The target is a cyanobacterial response regulator with CheY-like receiver, AAA-type ATPase and DNA-binding domains, possibly represented here by a single domain: MALRRILLIEHDEEIREVLRICLRYLAGWDVVSFGSPQESLDAIVSERPDAILLDTFLLKADSLGFVQKILGQTLQSNALTQSVPILLITDKASWFTKEQLCSLGIQGAIAKPFDPVTLPSQIAQILGWHQES

The starting design is a 69-residue minibinder: MRKILSTQKVDFKRNGKDYEVYFIFGEDDVDLETYEDGKLIKRIFAPRSDSSDAIEEFILFLADYVKNN

Predicted complex (target, then binder):
């Protein structure tokens, strides 16, 4: 039984595969993955993920616009009291200040390249999830 | 064989040892390598059609090995 569901948005097919395997087999999380933010919009409603892990590689400005869309879509699809936490995974983590991330409702950023062994615990730590591994 | 499409390298330290992990995606194959203090301890070379199984085996090995060593 999966404890958590992650909606993963990662443009690079190979990295997406590695991320999915890390999260599924090291943490036991259910992962639904997409290559672009546009492909994921309906899944945010239907899959009800516990968190979104968002790659910002080619979509720096569009990534911020995507966050705005997600917030609006979440309010539309559910009571206004629930939002899905968003984490970035990016080789540009140092480009974002804490203030920028906070103002957008983003819980944190994980740097690429990532440590595949500790990735799930890093995510859990940022989100305040208790992890028994 | 000679055409590499992407390489991801991760370095980390655990229990006083230096680890280098490579995910090398070629046109027709994947090459997954882990070095401990410069010494190769695991390599999986597989066709792209088997990449998910290879990556799973590699990640599970790495997590178990680092935990126990």
């Amino acid at each position: 039984m999966a404890l958590r569901r992650i909606l993963l948005i990662e443009h690079d097919e190979e990295i997406r595969e590695v991320l999915r395997i890390c999260l599924r087999y090291l943490a036991g999380w259910d992962v639904v993955s997409f290559g672009s933010p546009q492909e994921s919009l309906d899944a945010i409603v239907s899959e009800r993920p516990d968190a979104i892990l968002l790659d910002t590689f080619l979509l720096k400005a569009d990534s911020l616009g995507f966050v705005q869309k997600i917030l609006g879509q979440t309010l539309q699809s559910n009571a206004l009291t629930q939002s899905v936490p968003i984490l970035l995974i990016t080789d540009k983590a140092s480009w974002f200040t804490k203030e920028q991330l906070c103002s957008l409702g983003i819980q944190g950023a994980i740097a690429k390249p990532f440590d595949p062994v500790t990735l799930p615990s890093q995510i859990a730590q940022i989100l305040g999830w208790h992890q028994e591994s | 064989m000679r055409k590499i499409l992407s390489t991801q390298k991760v370095d980390f330290k655990r229990n006083g040892k230096d680890y280098e992990v490579y995910f090398i995606f070629g046109e027709d194959d994947v090459d997954l390598e882990t070095y401990e203090d410069g010494k190769l301890i695991k390599r999986i070379f597989a066709p792209r059609s088997d990449s998910s199984d290879a990556i799973e085996e590699f990640i599970l090995f790495l997590a178990d090995y680092v935990k126990n060593n």

The site has a helical face, where target Ile15, Val18, Ile21, Cys22, Tyr25 and Leu26 lie near Glu13, Glu14 and Glu17, and a loop from Pro113 to Val117. The binder covers it with two strands and a helix. Every structure and effect on binding described here comes from computation, not experiment.

The first round, Arg14Ser/Phe23Tyr/Leu62Tyr, is predicted to bind much more weakly than the start. Binder Phe23 lay against target Val18 and Pro116, and Leu62 against target Val117, while Arg14 only grazed the loop. The variant has no reliable pose. Hydroxyls may be costly at these nonpolar contacts.

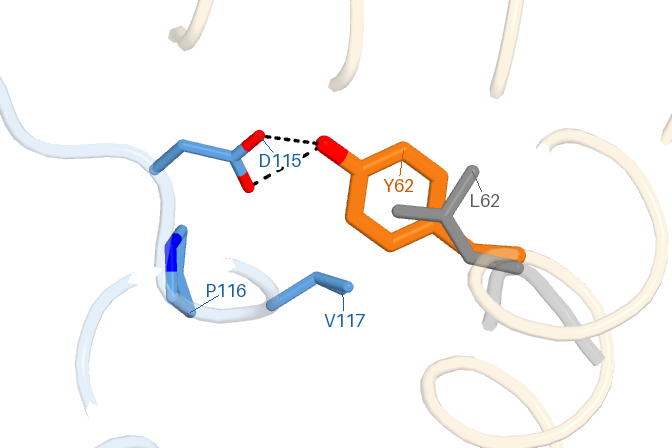
Leu62Tyr near target Asp115, Pro116 and Val117, with the old side chain gray, the new one orange and target residues blue. Throughout, dashed lines are the polar contacts of just the one model drawn; the text goes by what most predictions agree on, which may be fewer bonds.

Phe12Val/Arg14Glu/Phe23Tyr is a poorer predicted binder. It too cannot be placed confidently. Valine shortens the side chain that rested on target Asp115, glutamate brings a like charge near that aspartate, and the hydroxyl at binder position 23 returns. Any of these could contribute.

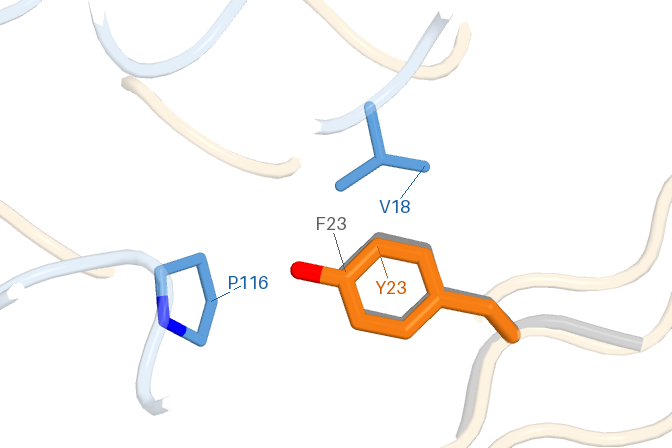
Phe23Tyr beside target Val18 and Pro116.

Val10Phe/Phe25Ser/Glu56Gln is inferior by the score. Binder Val10 fitted against target Phe114, Asp115 and Pro116, Phe25 covered target Glu14 and Val18, and Glu56 met target Tyr25. The new pose is uncertain, but phenylalanine may crowd the loop while serine leaves Val18 less covered.

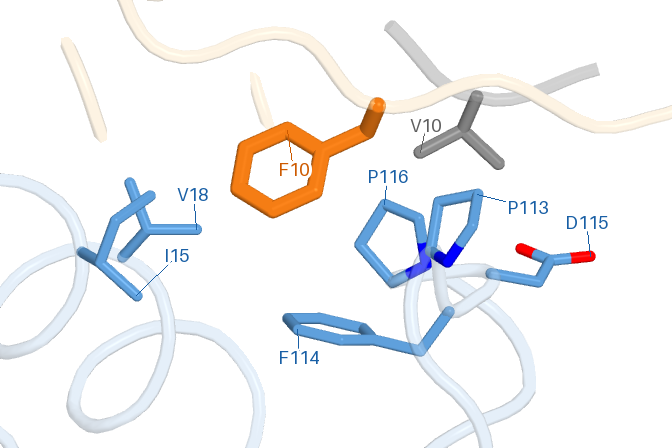
Val10Phe among target Ile15, Val18 and Pro113 to Pro116.

Phe12Asn/Ile59Asp/Leu62Ile is predicted to destabilize the complex greatly. Binder Ile59 sat among target Ile21, Cys22 and Leu26, where a carboxylate would give up water with no countercharge. That is the likeliest cause, although the contacts with target Asp115 and Val117 are also mutated and no dependable pose emerges.

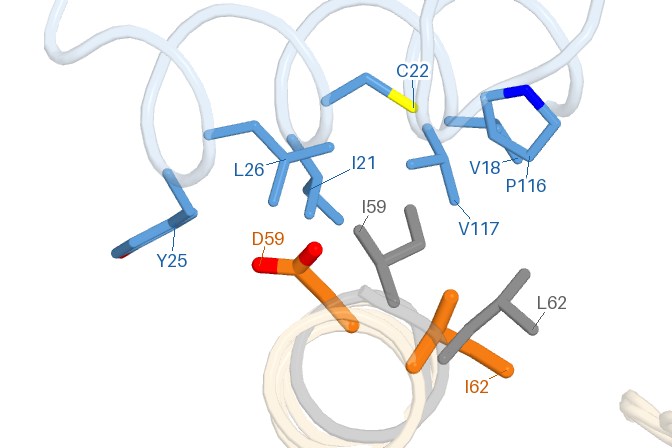
Ile59Asp/Leu62Ile, laid onto the earlier pose, with target Ile21, Cys22, Leu26 and Val117.

Phe23Tyr/Ile59Val/Leu62Phe is a far poorer predicted binder. Again the placement is unresolved. Binder positions 59 and 62 stay hydrophobic, so shape may matter against target Ile21 and Val117. However, Phe23Tyr has appeared in three losses, never alone, and could be responsible instead.

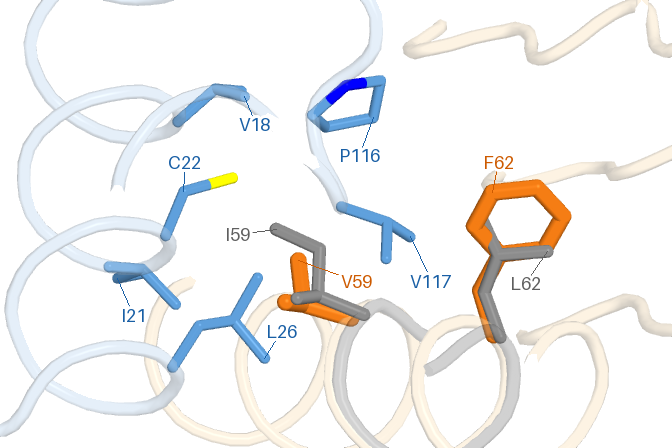
Ile59Val/Leu62Phe facing target Ile21, Cys22, Leu26 and Val117.

Lys9Gln/Ser51Arg is predicted to bind much more tightly and becomes the current lead. At the start of the binder helix, Ser51 hydrogen-bonded to target Glu17; arginine instead forms salt bridges with target Glu13 and Glu14. Binder position 9 only brushes target Pro113 either way, so the new charge pairing probably drives the gain. It comes despite binder Val10 leaving target Pro116 and Ser52 losing its backbone hydrogen bond to target Glu17.

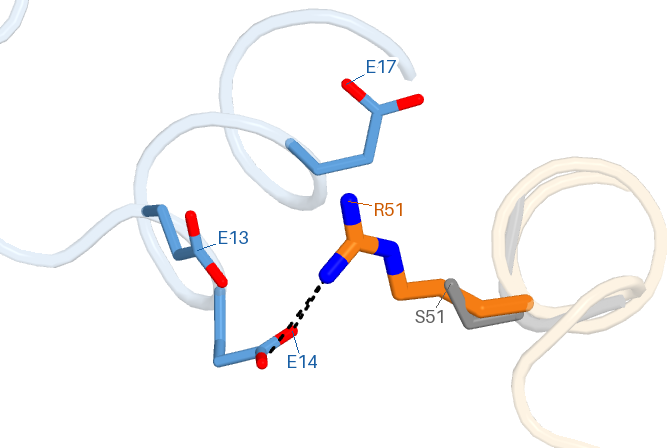
Ser51Arg with target Glu13, Glu14 and Glu17.

Gln8Glu/Leu60Met is far inferior to the current lead by the score. Binder Glu8 keeps the contact with target Ile15, and Met60 settles against target Tyr25, which leucine scarcely reached. But binder Leu62 and Val66 both lose target Val117. That loss, or a charge beside nonpolar Ile15, may outweigh the added contact.

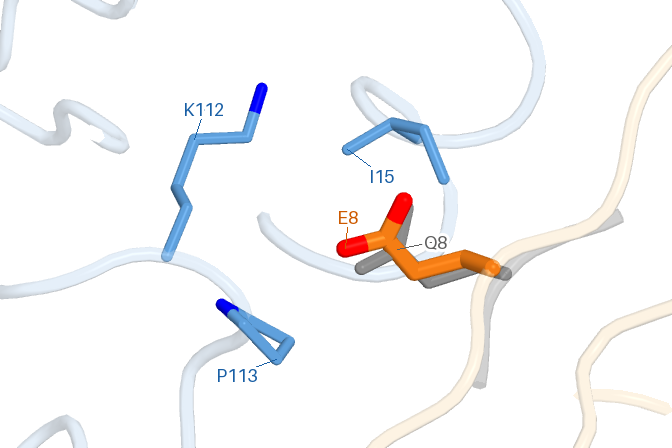
Gln8Glu near target Ile15, Lys112 and Pro113.

Arg48Met/Ala63Val is predicted to bind far more weakly. Arg48, in a binder loop, paired with target Glu13 and Glu14, which neutral methionine cannot do. Binder Ala63 nestled against target Leu26 and Val117, perhaps with no room for branching. Without a trustworthy pose, both remain inferences.

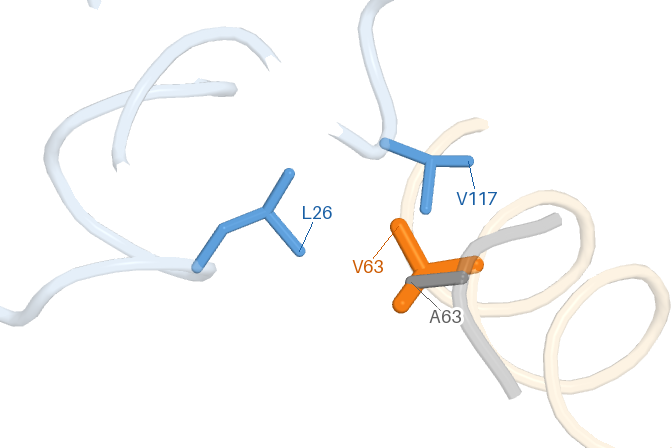
Ala63Val beside target Leu26 and Val117.

Ser52Tyr/Glu56Asp is predicted to destabilize the complex severely. A bulky ring replaces the small binder serine that hydrogen-bonded to target Glu17, and the shorter aspartate may not reach target Tyr25. The model offers no firm arrangement in which to check either idea.

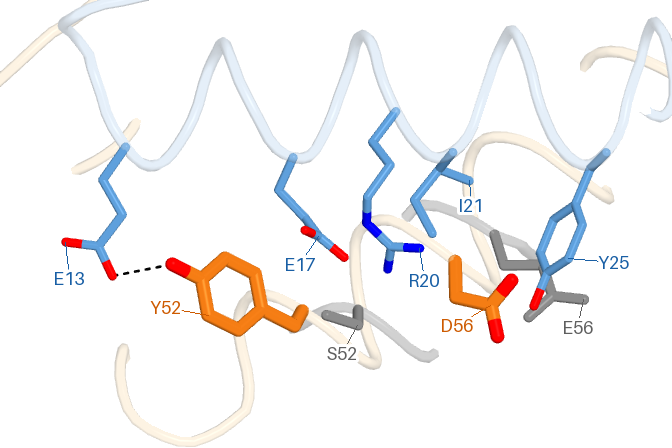
Ser52Tyr/Glu56Asp near target Glu13, Glu17, Arg20, Ile21 and Tyr25.

Phe25Tyr/Arg51Asp/Glu56Lys is a much poorer predicted binder. The binder's new tyrosine and lysine retain their contacts with target Glu14 and Tyr25, respectively, but Asp51 holds no lasting contact. Binder Arg48 also loses target Glu13 and Gln8 loses target Ile15, although Ser6 gains a hydrogen bond to target Glu14. Reversing the charge beside the glutamates is the probable problem.

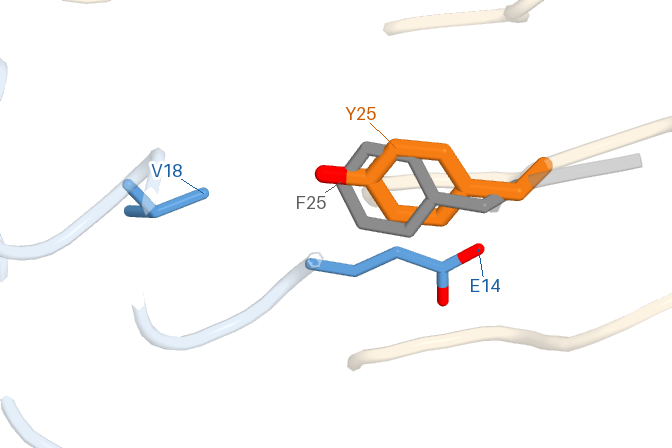
Phe25Tyr next to target Glu14 and Val18.

Val10Pro/Ile55Tyr/Ile59Val is markedly inferior by the score. Proline, poorly suited to a strand, loses target Pro113 and Phe114. Binder Tyr55 still meets target Glu17, Val18 and Ile21, but the smaller Val59 gives up target Ile21 and Pro116. The pose shifts: binder Leu5 finds target Phe114, while contacts with target Ile15, Asp115 and Val117 disappear.

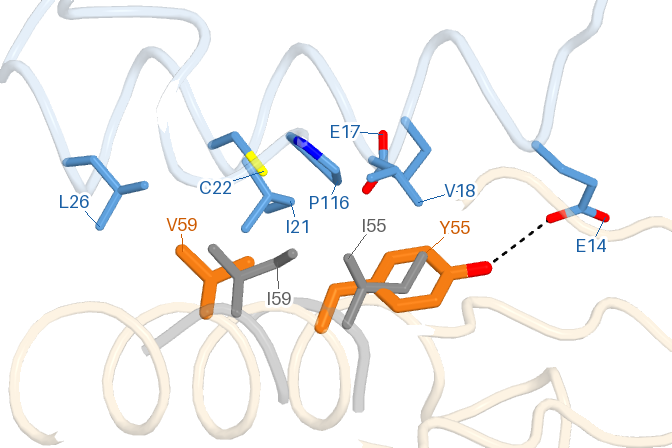
Ile55Tyr/Ile59Val against target Glu17, Val18, Ile21, Cys22 and Leu26.

Asp11Asn/Ile55Leu/Glu56Lys is predicted to stabilize the complex and becomes the current lead. Binder Leu55 keeps target Glu17, Val18 and Ile21, Lys56 keeps target Tyr25, and position 11 remains off the interface. These unchanged contacts do not explain the gain, though a less negative binder may suit this acidic site. Lysine's success here also makes it a less likely culprit in the earlier loss.

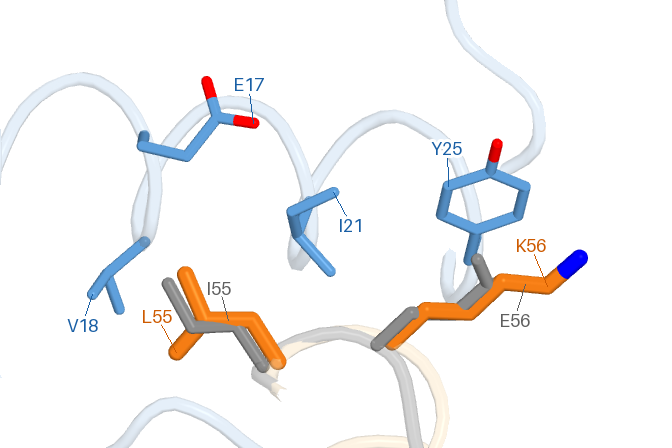
Ile55Leu/Glu56Lys with target Glu17, Val18, Ile21 and Tyr25.

Arg14His/Thr34Leu/Glu36Val is about level by the score, so the current lead stays. Histidine loses the salt bridge that binder Arg14 now makes with target Asp115, and binder Arg48 loses target Glu14. New interactions of binder Arg51 and Ser52 with target Glu17 may compensate. The two third-strand mutations make no steady contact.

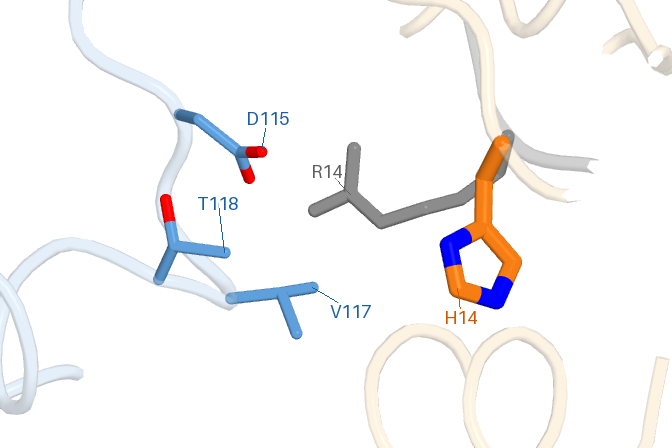
Arg14His near target Asp115, Val117 and Thr118.

Lys17Leu/Glu33Arg leaves predicted binding essentially unchanged and is not kept. Neither binder strand position engages the target before or after, which fits the neutral result.

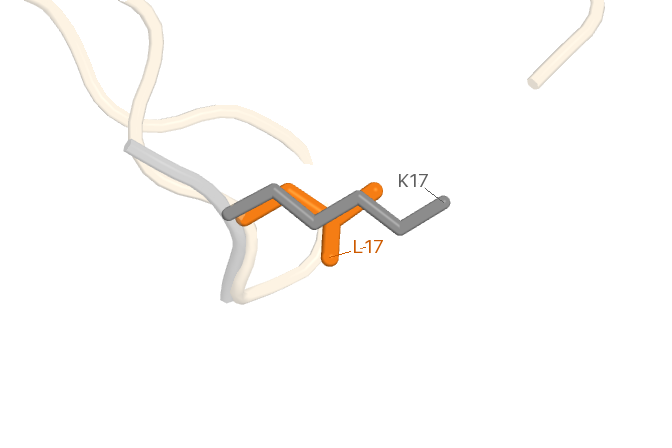
Lys17Leu, with no target residue close enough to draw.

Phe12Tyr/Arg51His is predicted to bind more weakly. Binder Tyr12 loses the contact with target Asp115, and Leu62 leaves target Val117. His51 still touches target Glu17 but drops the salt bridges to Glu13 and Glu14. Histidine is shorter and mostly neutral, so this again suggests a need for reach and positive charge.

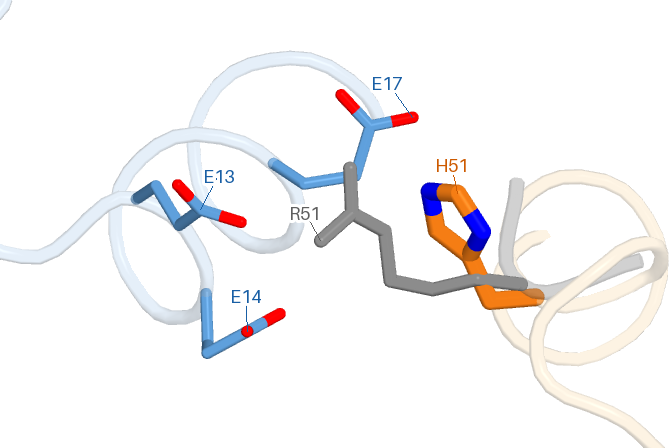
Arg51His facing target Glu13, Glu14 and Glu17.

Phe12Met/Arg14His/Tyr22Leu is a poorer predicted binder. Binder Met12 moves from target Asp115 to Phe114 and Pro116, while His14 hydrogen-bonds to Asp115 and touches Val117. Elsewhere the first strand rearranges around target Glu14 and Ile15, binder Arg48 loses its bridge to Glu14, and Leu62 loses Val117. Binder position 22 makes no steady target contact, so any effect there is presumably indirect.

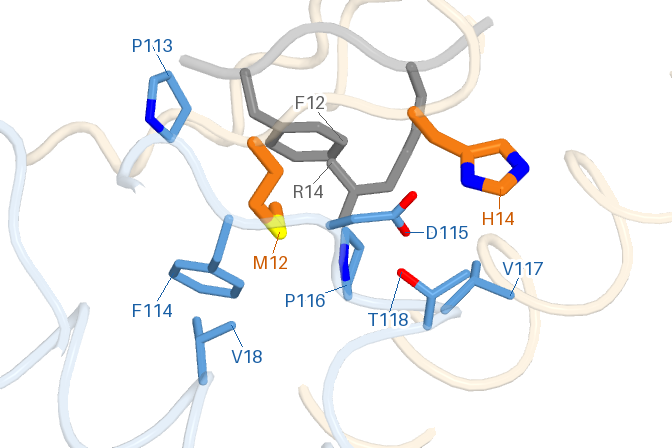
Arg14His/Phe12Met, with the old binder laid onto the new pose, beside target Val18 and Pro113 to Thr118.

Phe12Met/Arg14His/Glu36Val is superior by the score and becomes the current lead. Flexible Met12 spans target Asp115 and Pro116, and His14 replaces the salt bridge to Asp115 with a hydrogen bond, with no losses elsewhere. Binder Val36 stays clear of the target. The same first two mutations lost in the previous round, so restoring binder Tyr22, removing the charge at 36, or both, evidently matters.

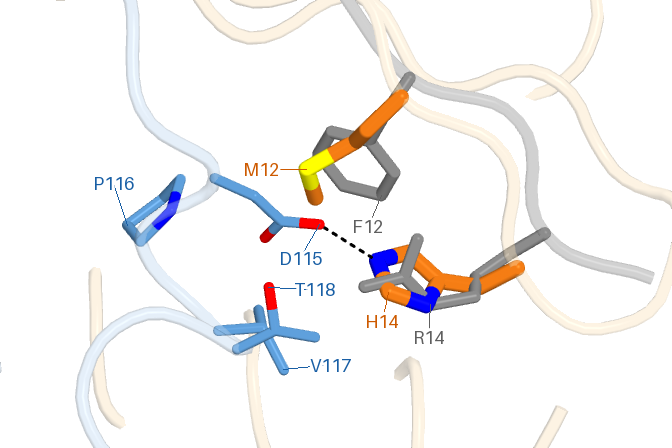
Phe12Met/Arg14His against target Asp115, Pro116, Val117 and Thr118.

This design is the best overall, with a confidently modelled interface and much tighter predicted binding than the start. It carries Lys9Gln/Asp11Asn/Phe12Met/Arg14His/Glu36Val/Ser51Arg/Ile55Leu/Glu56Lys: MRKILSTQQVNMKHNGKDYEVYFIFGEDDVDLETYVDGKLIKRIFAPRSDRSDALKEFILFLADYVKNN

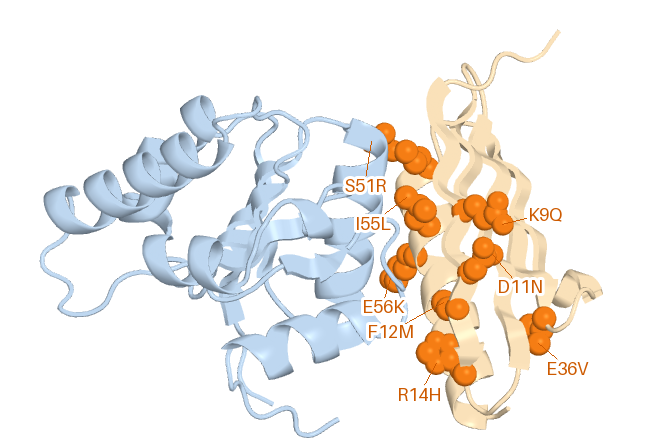
The final complex, with the target pale blue, the binder pale orange and side chains that differ from the start as orange spheres.

For this target, the predictions favor long, positive side chains beside a well-fitted hydrophobic surface. Arginines at binder positions 48 and 51 pair with target Glu13 and Glu14, while a small hydrogen-bonding serine at 52 meets Glu17. Binder Phe23, Phe25, Leu55 and Ile59 cover the target's helical face from Val18 to Leu26, and Lys56 lies against target Tyr25. Binder Leu62 and Val66 hold target Val117, with little Ala63 against Leu26. Along the target loop, the favored set is valine at binder position 10, methionine at 12 and a hydrogen-bond donor at 14, though the last two depend on context.

The predictions argue against removing either arginine, placing acids near the target's carboxylates or nonpolar patch, adding a hydroxyl at binder position 23, shrinking 59, enlarging 52, 62 or 63, and loosening the hold on target Val117. Because mutations always came in groups, these are patterns across designs rather than isolated effects.